User: The target is glucose-1-phosphate adenylyltransferase from Rhodobacterales: MSVIAYRNEARPAGAATWPRDVLPILLAGGKGSRLHELTEMICKPAVPFLGSTRIVDFTMENLRLGGAPEVLVATQYRPNLLHNHLKNRWNDSVAVGIRHAPQMTGRPEGSKGTADAVRLMIDEIDAAAPRDVLILAADHVYRMDYRGMIDAHRAQGAAVTVAADCVPRDAASAFGILETDCADRIIRFVEKPSSAPTWSGNPAVALASMGLYIFRWDALRALLMNNPGALDFGHDILPQAVSRGEAYAHTPGAQTPFYWRDVGTLDALRAAALDFMSDRPPFDLPTPPGAISRLGVVDSIVMKGAFVSEGALVAKSIVAPGAAVPFAMAIGVDPKSDAMRFRRTPDGTVLVTPAMIAEMQPMADLHVSAGR

The starting design is a 68-residue minibinder: SAIKVYRNRKGDVIALYLRADGSHRVFAHEGPLTPRKLARLMAVVREFRDTGEADEAELDRIFDPDAD

Modelled complex:
Amino acid sequence: MSVIAYRNEARPAGAATWPRDVLPILLAGGKGSRLHELTEMICKPAVPFLGSTRIVDFTMENLRLGGAPEVLVATQYRPNLLHNHLKNRWNDSVAVGIRHAPQMTGRPEGSKGTADAVRLMIDEIDAAAPRDVLILAADHVYRMDYRGMIDAHRAQGAAVTVAADCVPRDAASAFGILETDCADRIIRFVEKPSSAPTWSGNPAVALASMGLYIFRWDALRALLMNNPGALDFGHDILPQAVSRGEAYAHTPGAQTPFYWRDVGTLDALRAAALDFMSDRPPFDLPTPPGAISRLGVVDSIVMKGAFVSEGALVAKSIVAPGAAVPFAMAIGVDPKSDAMRFRRTPDGTVLVTPAMIAEMQPMADLHVSAGR
Amino acid sequence: SAIKVYRNRKGDVIALYLRADGSHRVFAHEGPLTPRKLARLMAVVREFRDTGEADEAELDRIFDPDAD
């Protein structure tokens, strides 16, 4: 009797085949203004997460694992790093077709929203002749099997299927909030309400749109062509499909544990990264992070290209690429001094950039070397 | 051990003190120090240069906006 030692997960080259008539479209044009200085020179999908993983890589890994042969990527704000990253990291796994909205329109402002970005591609999508299009956000941290969603969409004969997940009710203002009937038809929807709707039922949670859709192409095409003023999927397109009873929800977390985070704020970004630094990460990063622990660094992200000197103390912080925290500097321990030097969020996250460090004017800088 | 003193554009003053045991103290003053407090701060810095230690009680008094 022989013993075969091997790892089961990730070892089988699954014969996962992507349906040839489903075209994935990744909307990667967002600036991410709530990430403040992190998106001053790069777009949000290009923001580093841990190690060499960038935010966009979570969606790209989902596509790779699903066997997607290609993806159209709509870009807009500060696209150069994102374009280079997609080409160098992903194009050999999932063929990346970049569509830069300012280049397509001939205007620097490009498209006026997420649905408008897809409108610019109608002729190209028509030429591909898909049955369905999969509309993907580029700014979420999650692991998901899109084929399950595709199958549910087709089984219901839906015009649109929206991926959804439960969020705490006090977070509802960040999302489109929906209610379904017993057949998963979306019967109510409100985009980013000021407070959780009373009709959402459960006092602890609300069902949030993930900004991830499958549309039957003929249905989406008609919505885009007949409504040239519709600019955004959540605000303009989805409400119309819901009012017609043609929208369904798909809830990946209904049957199995599901990790999904919208990293739209500095606090959310740090919290998500810390989940992956824990003893029990939610799932494997798209690119293994290497060593990410450092002396004097507590509850913080030190992004690739950042440096924390020996003798420094960095707590509750995000250290941006290019920032070099000097010897003996303490960050994240005194809220008053942090706010004088860096960006401190109300929840206590401190963002440290190269420019912020450079703007501190030294008045004294003394070090007593270790003697013998 | 190390002492670093900075100011920002508003004139706020921050002192960072790394003790010999590796622990940190941070002192922060909103707005510029008075000339008298600045002279006292520079005296603390000079003592640190000579001894490798900073008088933390004096730093507490210098950085206390209600003192002096």
């Amino acid at each position: 009797m022989s013993v075969i030692a091997y790892r089961n997960e990730a070892r089988p080259a699954g014969a996962a085949t992507w349906p040839r008539d489903v075209l994935p479209i990744l909307l990667a044009g967002g600036k991410g203004s709530r990430l403040h200085e992190l998106t001053e020179m790069i777009c949000k999908p290009a923001v580093p997460f841990l190690g060499s993983t960038r935010i966009v890589d979570f969606t790209m890994e989902n596509l790779r694992l699903g066997g997607a042969p290609e993806v159209l990527v709509a870009t807009q704000y500060r696209p150069n790093l994102l374009h280079n990253h997609l080409k160098n990291r992903w194009n050999d796994s999932v063929a990346v077709g970049i569509r830069h909205a300012p280049q397509m329109t001939g205007r620097p402002e490009g498209s006026k929203g997420t649905a408008d970005a897809v409108r610019l591609m109608i002729d190209e999508i028509d030429a591909a002749a898909p049955r369905d299009v999969l509309i993907l956000a580029a700014d979420h941290v999650y692991r998901m099997d899109y084929r399950g969603m595709i199958d549910a969409h087709r089984a219901q004969g839906a015009a649109v299927t929206v991926a959804a997940d439960c969020v705490p009710r006090d977070a509802a203002s960040a999302f489109g909030i929906l209610e379904t009937d017993c057949a998963d038809r979306i019967i109510r929807f409100v985009e980013k309400p000021s407070s959780a709707p009373t009709w959402s039922g459960n006092p602890a949670v609300a069902l949030a749109s993930m900004g991830l859709y499958i549309f039957r192409w003929d249905a989406l095409r008609a919505l885009l062509m007949n409504n040239p003023g519709a600019l955004d999927f959540g605000h303009d397109i989805l409400p119309q499909a819901v009012s017609r009873g043609e929208a369904y929800a798909h809830t990946p977390g209904a049957q199995t544990p599901f990790y999904w985070r919208d990293v739209g704020t500095l606090d959310a970004l740090r919290a998500a990264a810390l989940d992956f630094m824990s003893d029990r990460p939610p799932f494997d990063l798209p690119t293994p992070p290497g060593a990410i622990s450092r002396l004097g660094v507590v509850d913080s992200i030190v992004m690739k290209g950042a440096f924390v000197s020996e003798g420094a103390l960095v707590a509750k912080s995000i250290v941006a690429p290019g920032a070099a925290v000097p010897f003996a500097m303490a960050i994240g321990v005194d809220p008053k001094s942090d706010a004088m030097r860096f960006r401190r969020t109300p929840d206590g996250t401190v963002l440290v950039t190269p420019a912020m460090i450079a703007e501190m004017q030294p008045m004294a800088d003394l070090h007593v070397s270790a003697g013998r | 051990s190390a002492i670093k003193v900075y100011r920002n554009r508003k004139g706020d003053v921050i002192a960072l003190y790394l003790r010999a045991d590796g622990s940190h103290r941070v002192f922060a003053h909103e707005g510029p120090l008075t000339p008298r407090k600045l002279a006292r701060l520079m005296a603390v810095v000079r003592e640190f240069r000579d001894t490798g230690e900073a008088d933390e009680a004096e730093l507490d008094r210098i950085f206390d906006p209600d003192a002096d």

Where does it sit?

Reply: Its first strand pairs with the target's Q361 to V368 stretch, which its first helix also covers. Its second and third strands lie against target residues including F327 to A330 and K336 to R341. All structures and binding outcomes here are computed, not measured in a laboratory. Each design is compared with the template, the best design so far.

User: Binder D12, in the second strand, rests on target M340. I expect D12->S to impair recognition. True?

Reply: Not true; predicted recognition stays about steady, and the template is unchanged. Serine only grazes M340, which suggests that this contact contributes little.

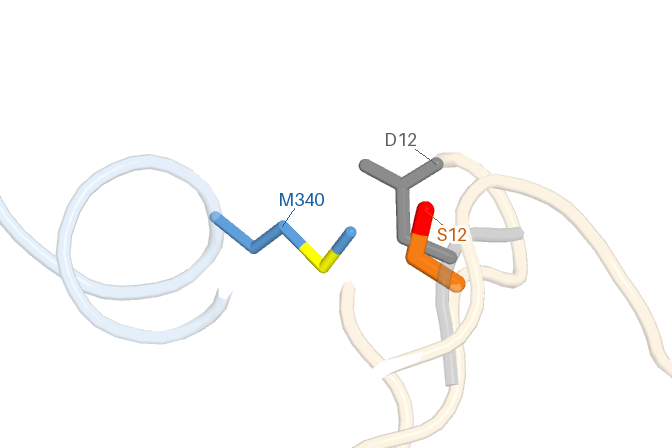
D12->S beside target M340, with the old side chain gray, the new one orange and target residues blue. The close-ups each come from a single predicted structure, whose polar contacts are dashed; a bond that most other predictions lack is treated as absent in the text.

User: What happens to binding with D12->G, L18->M and L38->M together? Binder D12 meets target M340, L18 lies against F327 and A328, and L38, in the first helix, just brushes M363.

Reply: Predicted binding goes up, and this becomes the template. G12 hardly reaches M340, M18 adds target G311, and M38 settles against M363. Binder E30 also gains target K336, while binder A28 loses M340. This design alone cannot show which substitution helps.

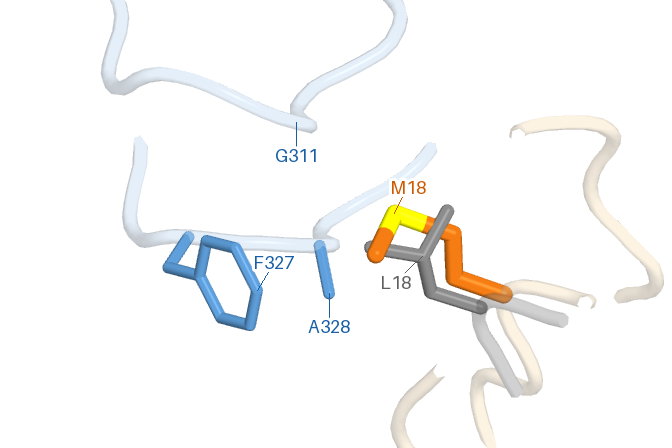
L18->M with target G311, F327 and A328.

User: G12 now scarcely touches target M340. Would G12->D help or hurt?

Reply: Hurt, in the prediction, so glycine stays. Binder D12 and A28 regain M340, but E30 loses target K336. Since serine does about as well as aspartate, the advantage may lie in glycine's backbone freedom near the turn between the first two strands.

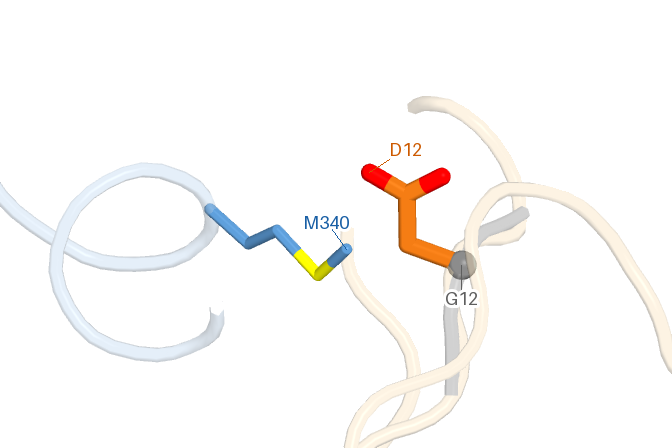
G12->D with target M340.

User: Binder M18, in the second strand, touches target G311, F327 and A328. Is M18->L an upgrade over the template?

Reply: Yes, it's a predicted upgrade, giving a new template that keeps G12 and M38. Leucine gives up G311 but holds F327 and A328. Its branched, less flexible side chain may fit that nonpolar patch better.

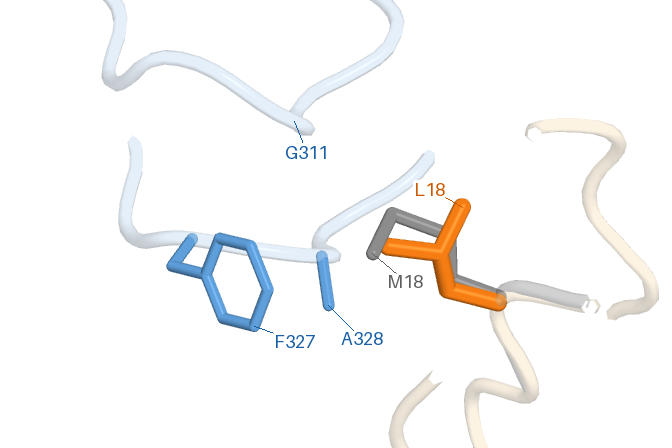
M18->L with target G311, F327 and A328.

User: Binder E53 sits in a loop with no steady target contact. Briefly: E53->V and binding?

Reply: Essentially no predicted effect, so the template stands. Valine makes no lasting contact either, probably leaving the interface indifferent to the lost charge.

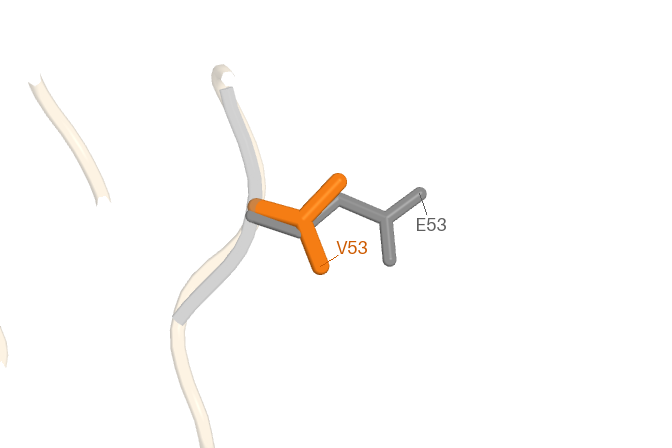
E53->V, with no target residue close enough to draw.

User: Binder M38 leans on target M363. Explain how M38->L changes binding.

Reply: It leaves predicted binding about as is, and the template keeps methionine. Leucine only skims target M363 and L366, and binder R49 loses a hydrogen bond to the target's D365 backbone. That points to G12 as the main source of the earlier triple substitution's gain.

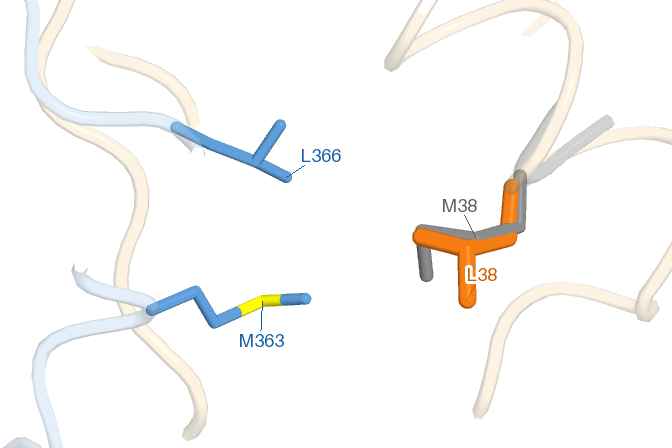
M38->L with target M363 and L366.

User: At that same contact with M363, I expect M38->W to impair recognition. True?

Reply: True, predicted recognition is severely impaired, and M38 stays. The binder has no reliable placement, so there are no contacts to read. A space that accepts leucine or methionine may be too tight for tryptophan's rigid rings.

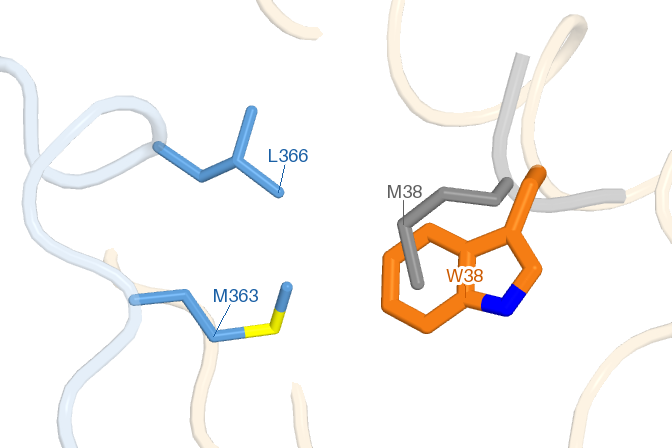
M38->W with target M363 and L366.

User: In the template, first-strand K4 touches target F327 and H367 and hydrogen-bonds to S369. G12 grazes target M340, and second-strand L16 rests on M329. What happens with K4->V, G12->I and L16->V?

Reply: Predicted binding goes far down, and none is kept. No convincing bound arrangement emerges. Losing lysine's reach, stiffening position 12 or shortening position 16 could each contribute, but their effects cannot be separated.

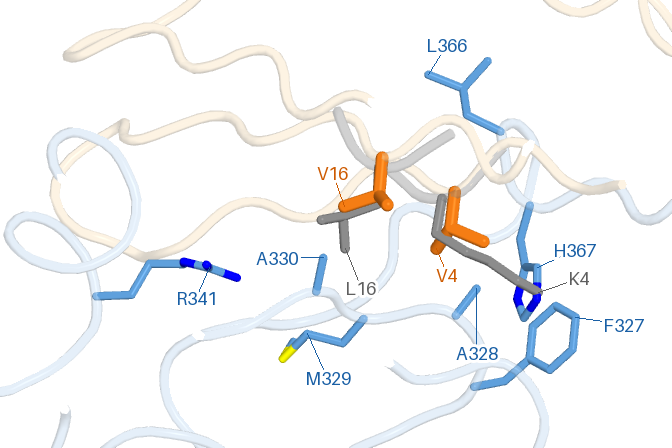
K4->V and L16->V with target residues including F327, M329 and H367.

User: Binder I14, in the second strand, nestles against target S337, M340 and R341. Would I14->F help or hurt?

Reply: It is predicted to hurt, so I14 remains. Phenylalanine keeps M340 and R341 and trades S337 for M360, while binder A28 and E30 both lose target K336. The larger ring may push the sheet away from this target helix.

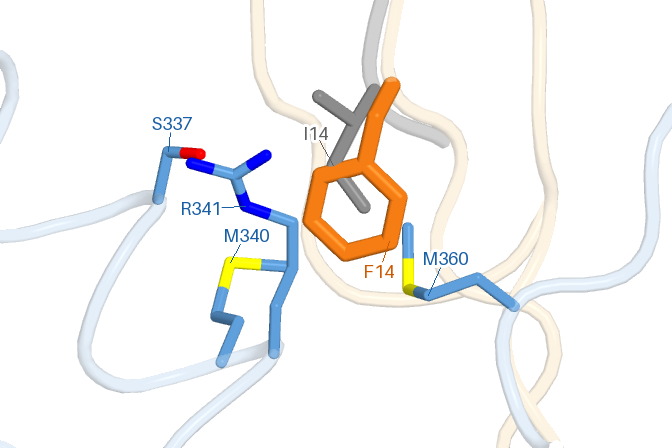
I14->F with target S337, M340, R341 and M360.

User: Binder Y6, in the first strand, lies among target M329, M360, P362 and H367. Is Y6->W an upgrade?

Reply: No, it's a large predicted downgrade, and tyrosine stays. Tryptophan retains those neighbors and adds Q361, but binder L18 loses target F327. Extra bulk may disturb nearby packing, though these small contact changes hardly explain so large a drop.

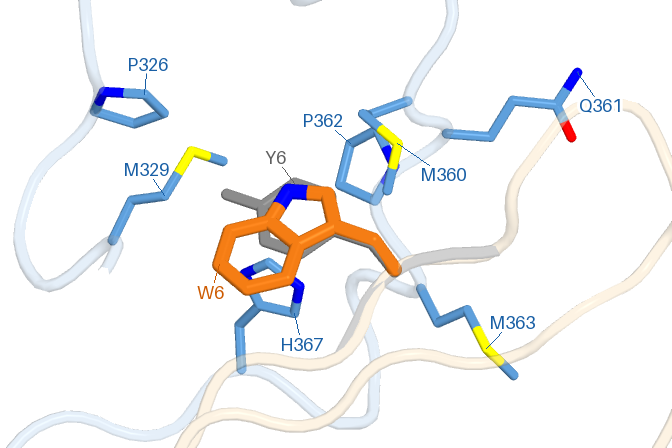
Y6->W with target residues including M329, M360, Q361, P362 and H367.

User: Binder S1 makes a backbone hydrogen bond with target A370, Y6 occupies that same pocket, and I14 meets S337, M340 and R341. Briefly: S1->R, Y6->M and I14->W together, and binding?

Reply: They greatly impair predicted binding, so the template holds. The complex is too uncertain to assign contacts. Removing the ring at 6 and crowding position 14 are plausible causes, but no single substitution can be blamed.

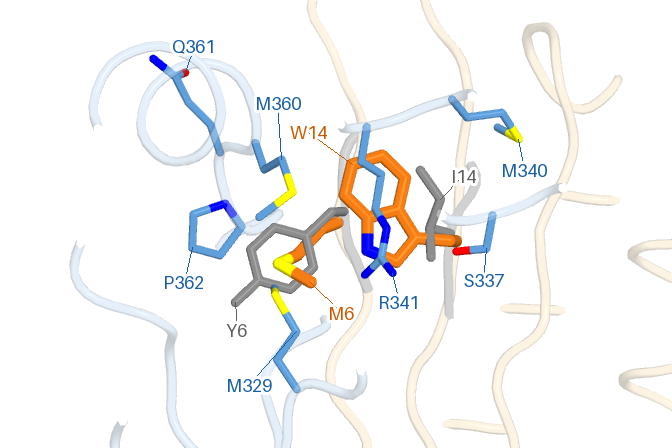
Y6->M and I14->W with target residues including M329, S337, M340, R341 and M360.

User: Binder V5, in the first strand, touches target M363 and L366, and its backbone hydrogen-bonds to M363 and H367. How does V5->I change binding?

Reply: It erodes predicted binding, and valine is retained. Isoleucine makes the same contacts, but L41 in the binder's helix loses target L366. The extra methyl group may crowd the place where strand and helix close around L366.

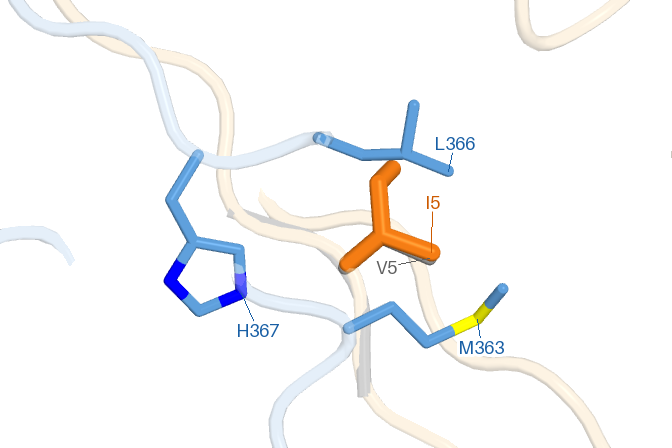
V5->I with target M363, L366 and H367.

User: Binder L16 rests on target M329. I expect L16->N to impair recognition. True?

Reply: Not true; predicted recognition improves, and N16 joins the template. Asparagine keeps M329 and adds a hydrogen bond to the target's A330 backbone. Binder V5 gains a backbone hydrogen bond with target L366, and binder F48 reaches S369. The amide probably satisfies a polar backbone group while filling roughly leucine's space.

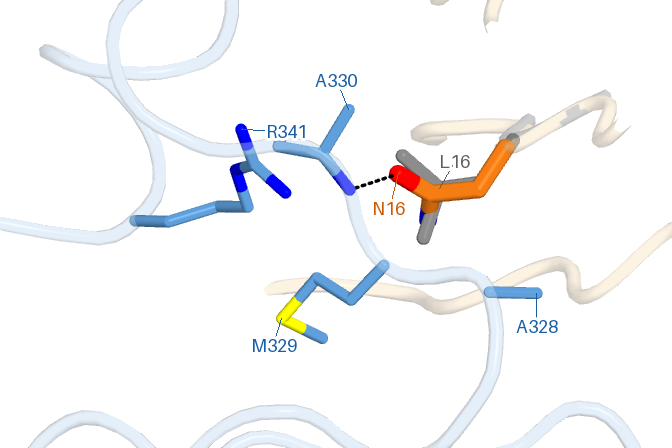
L16->N with target A328, M329, A330 and R341.

User: Y6 now touches target M329, M360, Q361, P362 and H367. What happens to binding with Y6->I?

Reply: It goes down in the prediction, so Y6 stays. Isoleucine touches only target R341 and M360. The strand pairing also slips by two residues, with binder S1 moving from target A370 to V368 and I3 from V368 to L366. A flat ring may help hold that alignment.

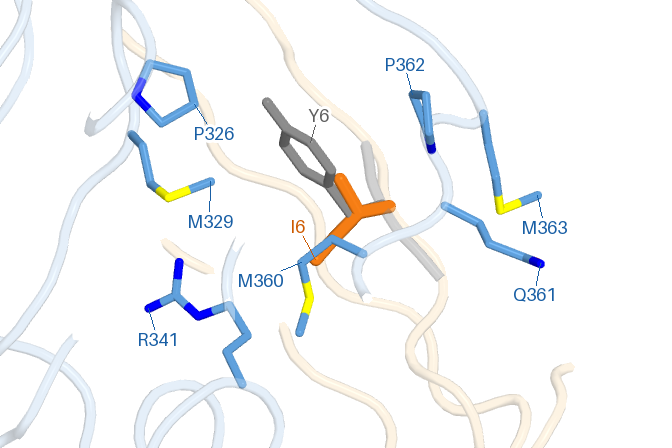
Y6->I with target residues including M329, R341, M360 and P362.

User: With tyrosine in that same pocket, would Y6->F help or hurt?

Reply: Neither, really, by prediction, and the template is unchanged. Phenylalanine keeps all of tyrosine's neighbors. Binder V5 gains target M363 but loses its hydrogen bond with L366, while binder R9 gains E359 and F48 loses S369. The ring seems to matter more than the hydroxyl.

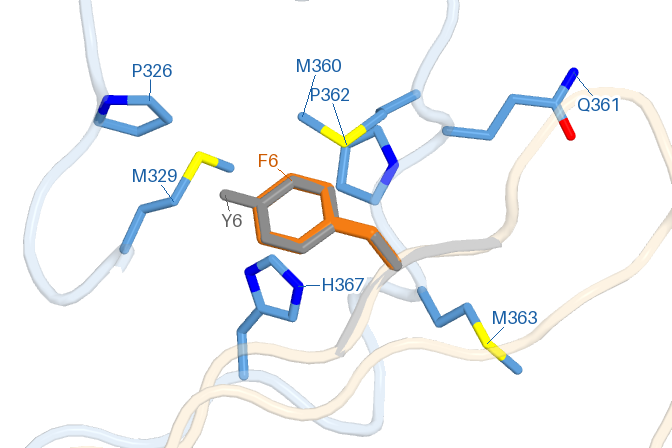
Y6->F with target residues including M329, M360, Q361, P362 and H367.

User: Which design is best overall?

Reply: The one carrying D12->G, L16->N and L38->M. Its interface is confidently modelled, and it is predicted to bind far better than the start: SAIKVYRNRKGGVIANYLRADGSHRVFAHEGPLTPRKMARLMAVVREFRDTGEADEAELDRIFDPDAD

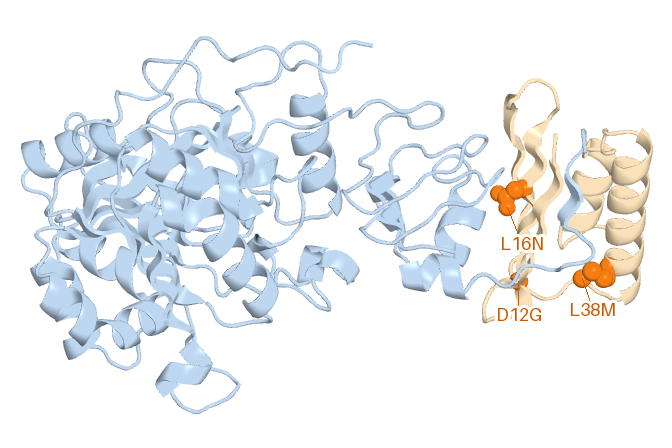
The final complex, with the target pale blue, the binder pale orange and side chains that differ from the start as orange spheres.

User: What does this target want from a binder?

Reply: The predictions favor a first strand that pairs with the target backbone between Q361 and A370, backed by nonpolar helix residues over target M363, L366 and V368. On the binder, they favor valine at 5, tyrosine or phenylalanine at 6, and glycine at 12. Isoleucine at 14 suits the target helix, asparagine at 16 reaches the A330 backbone, and leucine at 18 covers F327 and A328. Methionine and leucine both serve at 38.

They disfavor extra bulk at 5 and 14, tryptophan at 6 or 38, and losing the ring at 6. Touching more target residues is no guarantee of better predicted binding; a side chain that leaves its neighbors' packing intact appears to matter more.